The binder covered a patch where a helix, rich in hydrophobic side chains and edged with charges, lay beside strands and loops. The target was an unannotated protein from Acidimicrobiales, possibly just one domain of it, and the binder was a nanobody. Every structure and outcome here was computed, and no binding was measured.

Target: MNTEADVVWVDGHSDYGHAFEVFWEKYGREVGPKTTVLILGDARNNYHASQSWVIKEMSKKARHVYWLNPEPKAYWDTGDSIVSDYGAHTDGVFECRNLRQLEKFVDILE

Starting nanobody: QVQLQESGGGLVQAGGSLRLSCAASGSLSDHNAVGWYRQAPGKQREFVAISYRSLRLYAGSVKGRFTISRDNAKNTVYLQMNSLEPEDTAVYYCNVLKGGTDYWGQGTQVTVSA

Numbering is sequential along each chain, with no antibody scheme. All changes were in the nanobody, and each mutant was built on and compared with the incumbent, the best design up to then.

The first mutant combined Leu57→Phe in CDR2 with Thr101→Val in CDR3. Leu57 had rested against target Leu68, Cys96 and Leu102, while Thr101 only grazed target Arg100. It was far inferior by the score, and no reliable binding mode emerged. A rigid ring may have crowded the space around position 57, though the valine was not tested separately.

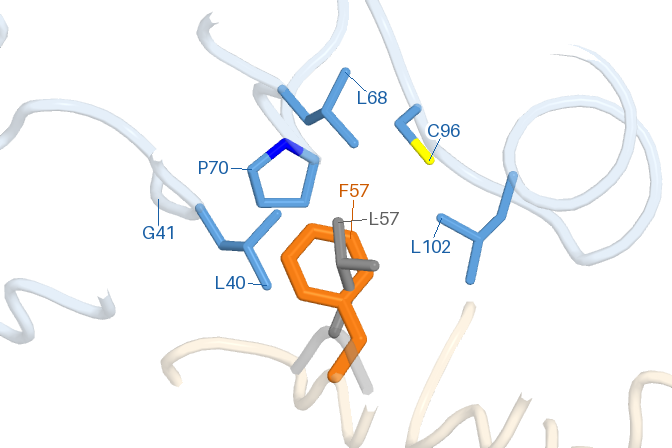
Leu57→Phe near target Leu68, Cys96 and Leu102, with the old side chain gray, the new one orange and target residues blue. Throughout, dashed lines are the polar contacts of just the one model drawn; the text counts only contacts that most of the models share.

Next came Ser51→Leu in CDR2 and Gly100→Trp in CDR3. Ser51 had brushed target Leu102, and the backbone of Gly100 had hydrogen-bonded to target Arg100. The pair was strongly disfavored by the calculation, and its placement was uncertain. Glycine allows backbone shapes that tryptophan resists, so that bond may have become harder to form.

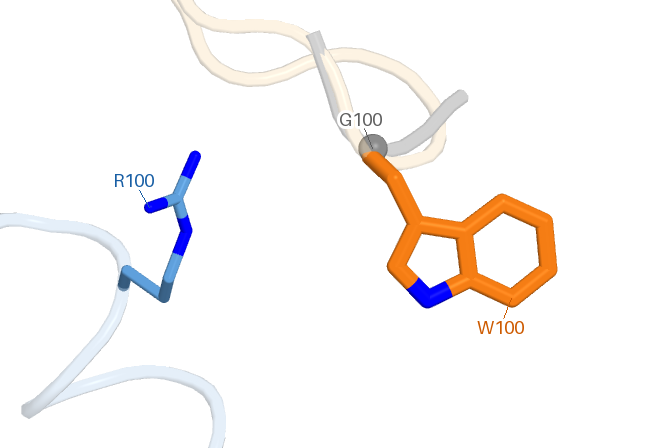
Gly100→Trp beside target Arg100.

Ser51→Leu was also paired with Val34→Gln in CDR1, where the valine had hardly reached target Leu99. This mutant underperformed badly in silico, without a dependable pose. Both original residues had little target contact, so the larger replacements may have disturbed the nanobody's own packing.

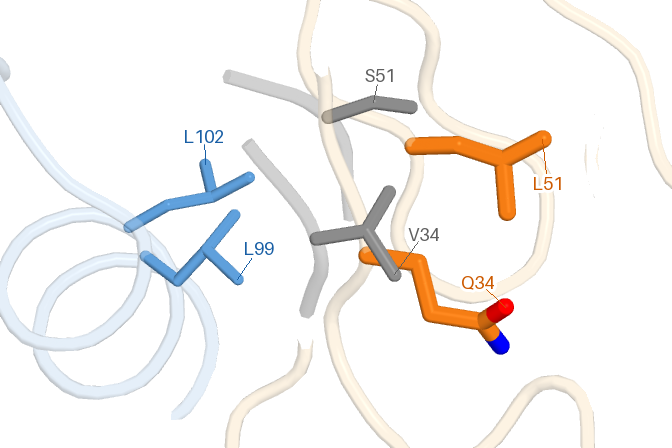
Val34→Gln and Ser51→Leu with target Leu99 and Leu102.

Val34→Met and Ser51→Val altered the same two positions, on the fringes of target Leu99 and Leu102. They were predicted to be highly deleterious, and the complex was again poorly defined. Keeping position 34 nonpolar and adding less bulk at 51 was evidently not enough.

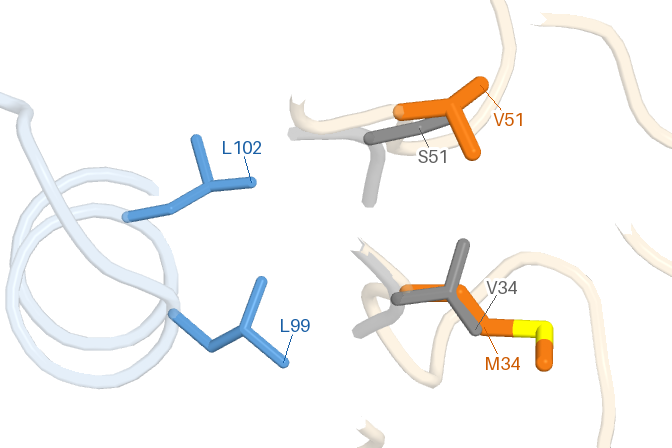
Val34→Met and Ser51→Val with target Leu99 and Leu102.

In CDR3, Leu97→Tyr accompanied Gly100→Gln. Leu97 had lain against target Leu99, Arg100 and Glu103, next to the glycine's backbone bond to that arginine. The mutant was much inferior by the score and could not be placed with confidence. Either extra bulk at 97 or the loss of glycine could have unsettled the loop.

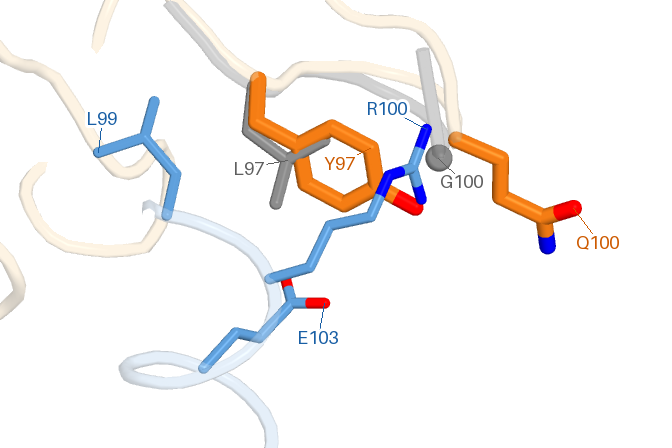
Leu97→Tyr and Gly100→Gln, laid onto the incumbent's pose, with target Leu99, Arg100 and Glu103.

Tyr52→Gly and Leu55→Ile both fell in CDR2. Tyr52 had covered target Leu102, Glu103 and Val106, and Leu55 had nestled among target Trp9, Leu38, Leu102 and Phe105. The calculation heavily disfavored the pair and gave no trustworthy pose. Removing a whole ring from the helix face seemed the likelier cause.

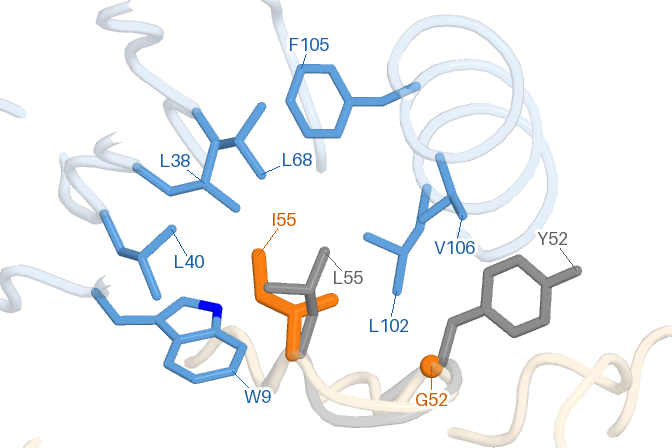
Tyr52→Gly and Leu55→Ile, laid onto the incumbent's pose, with target Trp9, Leu38, Leu102, Phe105 and Val106.

Another mutant joined Tyr52→His to Ala33→Pro in CDR1, where alanine had touched target Leu99. It outperformed the start in silico and became the incumbent. His52 kept the tyrosine's three partners, Pro33 reached target Glu103 as well as Leu99, and the nanobody's Leu57 picked up target Pro70. Proline may have stiffened CDR1 while the smaller ring still covered the helix, but their shares could not be separated.

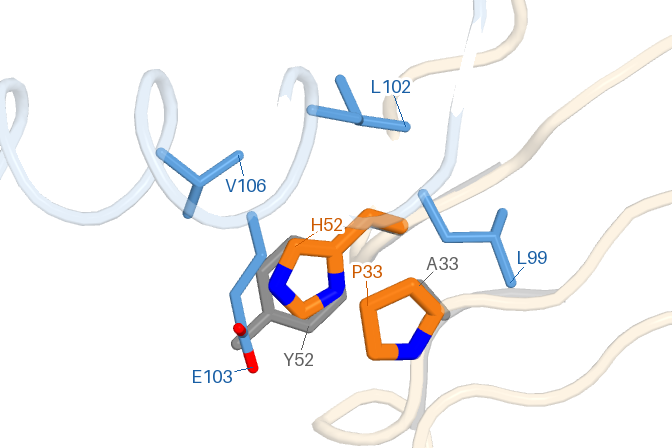
Ala33→Pro and Tyr52→His against target Leu99, Leu102, Glu103 and Val106.

Arg53→Lys was then combined with Leu55→Ile. Arg53, initially salt-bridged to target Glu110, now only skimmed target Val106, while Leu55 contacted target Leu38, Leu102 and Phe105. The pair was predicted to be beneficial and was carried forward. Lys53 bridged to Glu110, and Ile55 added target Leu40 to the leucine's partners. Nanobody Leu57 traded target Pro70 and Leu102 for Leu40, whose backbone also gained a hydrogen bond from framework Lys63. Charge pairing and a snugger hydrophobic fit could both have helped. Isoleucine's acceptability here also pointed to Gly52 as the earlier problem.

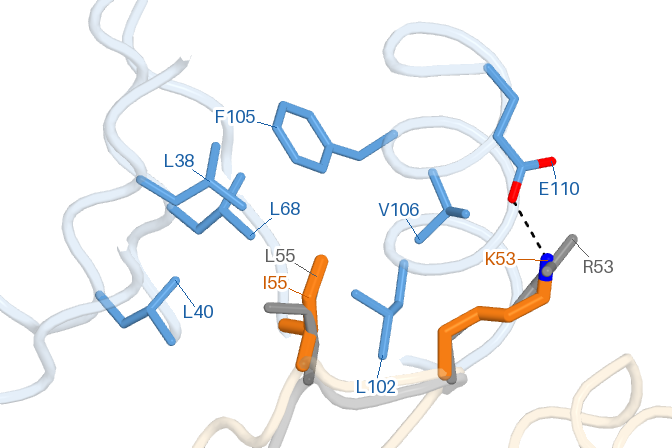
Arg53→Lys and Leu55→Ile with target Leu38, Leu40, Leu102, Phe105, Val106 and Glu110.

Leu97→Phe and Thr101→Arg replaced the CDR3 leucine on target Leu99, Arg100 and Glu103 and the threonine at the edge of that arginine. This mutant underperformed by a wide margin in silico. Phe97 kept the same partners, but Arg101 found no stable one. The salt bridge from nanobody Asp102 to target Arg100 disappeared, as did the Lys63 bond to target Leu40. A new positive charge near the target's arginine may have been unwelcome.

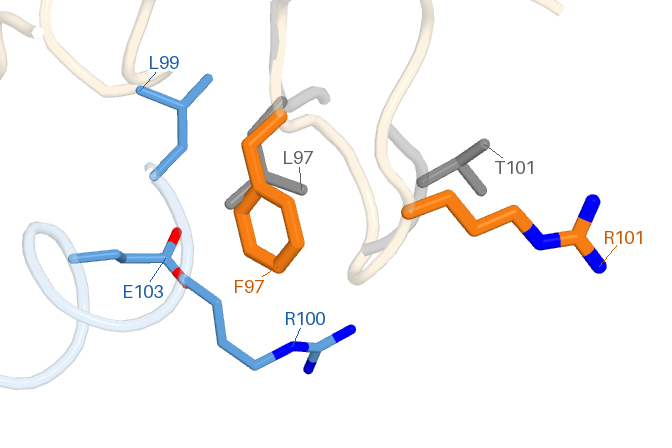
Leu97→Phe and Thr101→Arg near target Leu99, Arg100 and Glu103.

Gly35→Ala in CDR1 came with Ile55→Asn. The glycine had scarcely met target Leu99, whereas Ile55 sat among target Leu38, Leu40, Leu102 and Phe105. The pair was predicted to be severely deleterious, with no convincing pose. Burying a polar amide in that greasy pocket would probably be costly, although the alanine may have contributed.

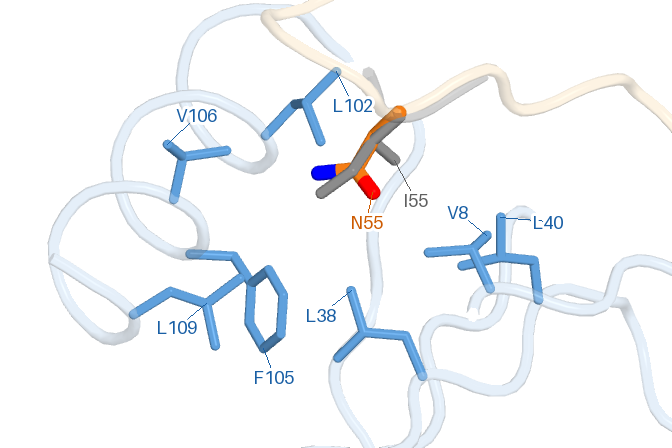
Ile55→Asn, laid onto the incumbent's pose, among target Leu38, Leu40, Leu102 and Phe105.

His52→Tyr restored the original ring over target Leu102, Glu103 and Val106, while Asn95→Leu changed a CDR3 neighbor of target Leu99. The result was far inferior by the score. Both new residues kept their predecessors' partners, so the contacts did not explain the drop.

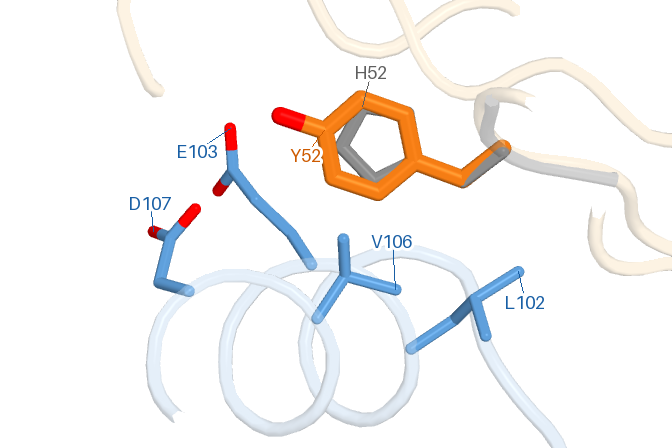
His52→Tyr beside target Leu102, Glu103, Val106 and Asp107.

Ser54→Tyr in CDR2 was tried with Asp102→Thr in CDR3. The serine had no persistent partner by then, and the aspartate formed a salt bridge with target Arg100. The calculation favored this mutant, which became the incumbent. Tyr54 spread across target Glu4, Val7, Trp9 and Leu109, while Thr102 gave up the bridge and only grazed target Leu99 and Arg100. Nanobody Leu57 regained target Pro70, and nanobody Ile50 lost target Cys96. Covering a largely hydrophobic patch with an aromatic ring plausibly outweighed the lost charge pair.

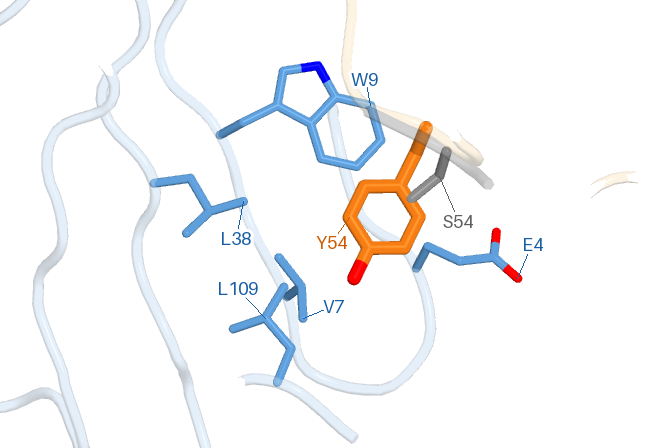
Ser54→Tyr against target Glu4, Val7, Trp9 and Leu109.

Two reversions followed, Lys53→Arg and Thr102→Asp. Lys53 had touched target Val106 and paired with Glu110, and Thr102 had made only glancing contacts. They were predicted to be neutral, so the incumbent stayed. Arg53 held the Glu110 bridge without the Val106 contact, and Asp102 recovered its bridge to target Arg100. Unless the effects canceled, either base served at 53 and the CDR3 bridge added little, suggesting that Tyr54 drove the preceding gain.

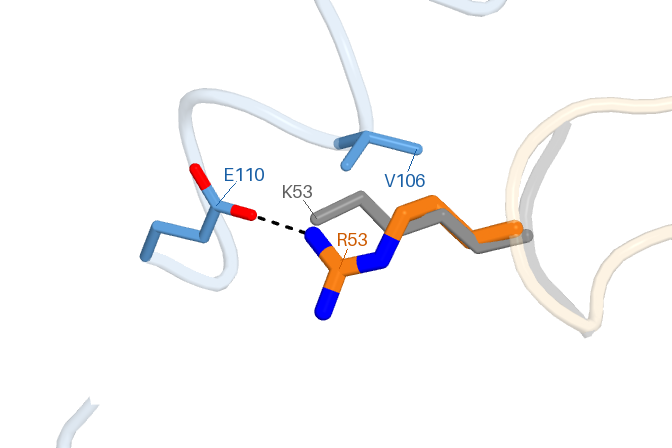
Lys53→Arg with target Val106 and Glu110.

His52→Gly and Tyr54→Val removed two rings, one from target Leu102, Glu103 and Val106, the other from target Glu4, Val7, Trp9 and Leu109. The mutant greatly underperformed in silico, and its docking was unresolved. Much of CDR2's packing surface had presumably gone.

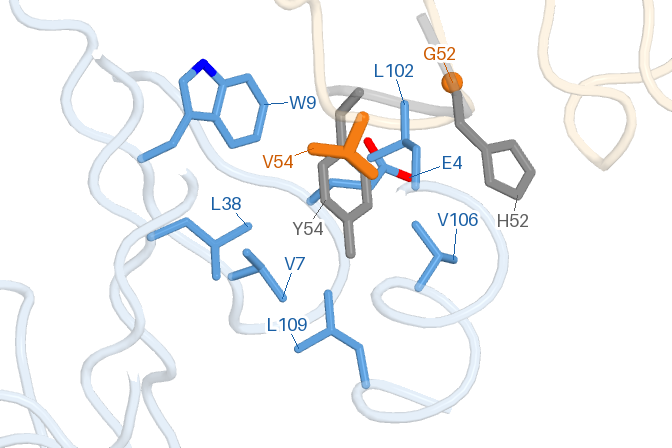
His52→Gly and Tyr54→Val, laid onto the incumbent's pose, with target Val7, Trp9, Leu102, Val106 and Leu109.

Ser51→Gly and Ile55→Val trimmed the serine bordering target Leu102 and the isoleucine now touching target Leu38, Leu68, Leu102 and Phe105. This was inferior by the score. Gly51 still brushed Leu102, but Val55 retained only Leu68 and Leu102. Nanobody Ile50 regained target Cys96, yet His52 lost target Glu103, and Lys53 lost both its partners. An underfilled pocket, a looser loop or both may have shifted CDR2.

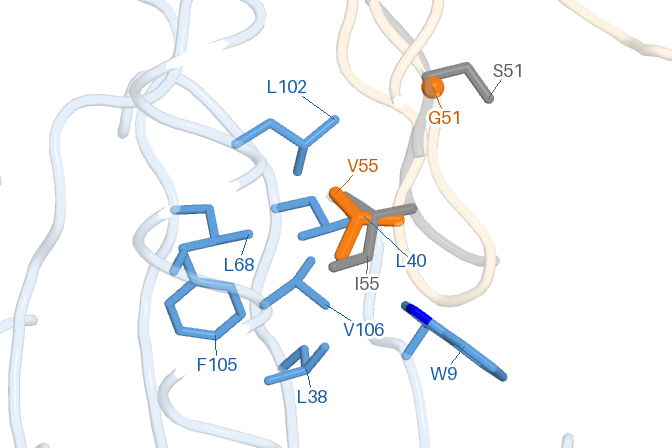
Ser51→Gly and Ile55→Val with target Leu38, Leu68, Leu102 and Phe105.

Pro33→Tyr and Ile55→Trp enlarged the proline on target Leu99 and Glu103 and that same pocket-filling isoleucine. The calculation strongly disfavored them, leaving no credible pose. Tryptophan may have been too big for the pocket, or tyrosine too big against the helix.

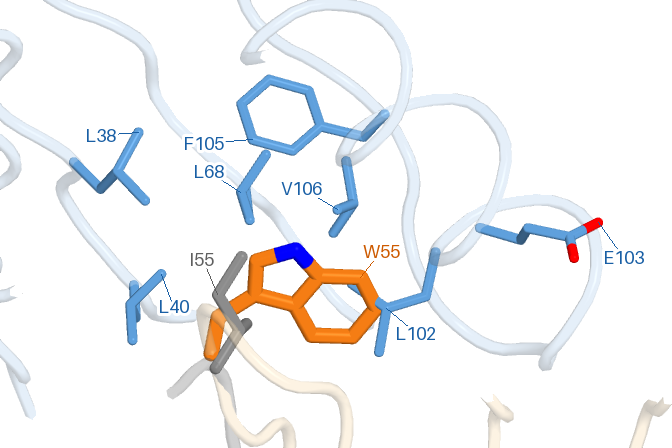
Ile55→Trp, laid onto the incumbent's pose, among target Leu38, Leu68, Leu102 and Phe105.

The best design overall carried Ala33→Pro, Tyr52→His, Arg53→Lys, Ser54→Tyr, Leu55→Ile and Asp102→Thr. It was far superior to the start by the score, with a confidently predicted interface.

Final nanobody: QVQLQESGGGLVQAGGSLRLSCAASGSLSDHNPVGWYRQAPGKQREFVAISHKYIRLYAGSVKGRFTISRDNAKNTVYLQMNSLEPEDTAVYYCNVLKGGTTYWGQGTQVTVSA

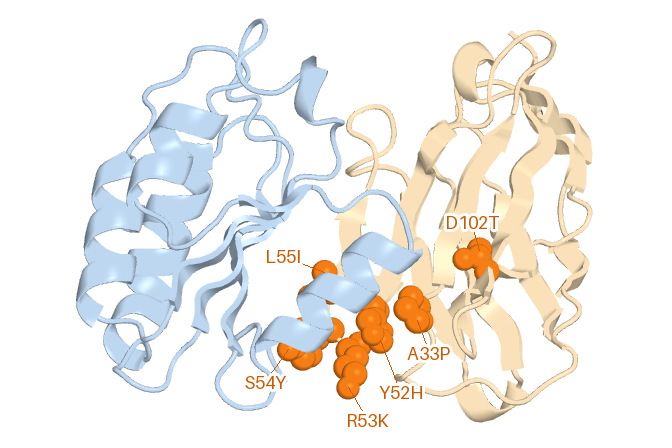
The final complex, with the target pale blue, the nanobody pale orange and side chains that differ from the start as orange spheres.

The predictions favored a binder that gripped this target mainly through CDR2. They preferred a medium aliphatic side chain at 55 among target Leu38, Leu68, Leu102 and Phe105, with leucine beside it at 57. They also favored histidine at 52 on the helix, tyrosine at 54 over target Val7, Trp9 and Leu109, and a positive charge at 53 facing target Glu110.

Around target Leu99 and Arg100, the favored designs had Pro33, Asn95, Leu97 and Gly100, while an acid at nanobody position 102 looked optional. Nanobody Ile50 packed on the helix, and framework Tyr37, Phe47 and Lys63 held the target's loops, with Lys63 also pairing with target Asp11. None of those four was varied.

The calculations argued against glycine at 52, a polar, undersized or very bulky residue at 55, aromatics at 57 or 97, and replacing Ser51 or Gly100. Because every mutant carried two changes, each of those warnings remained an inference from pairs.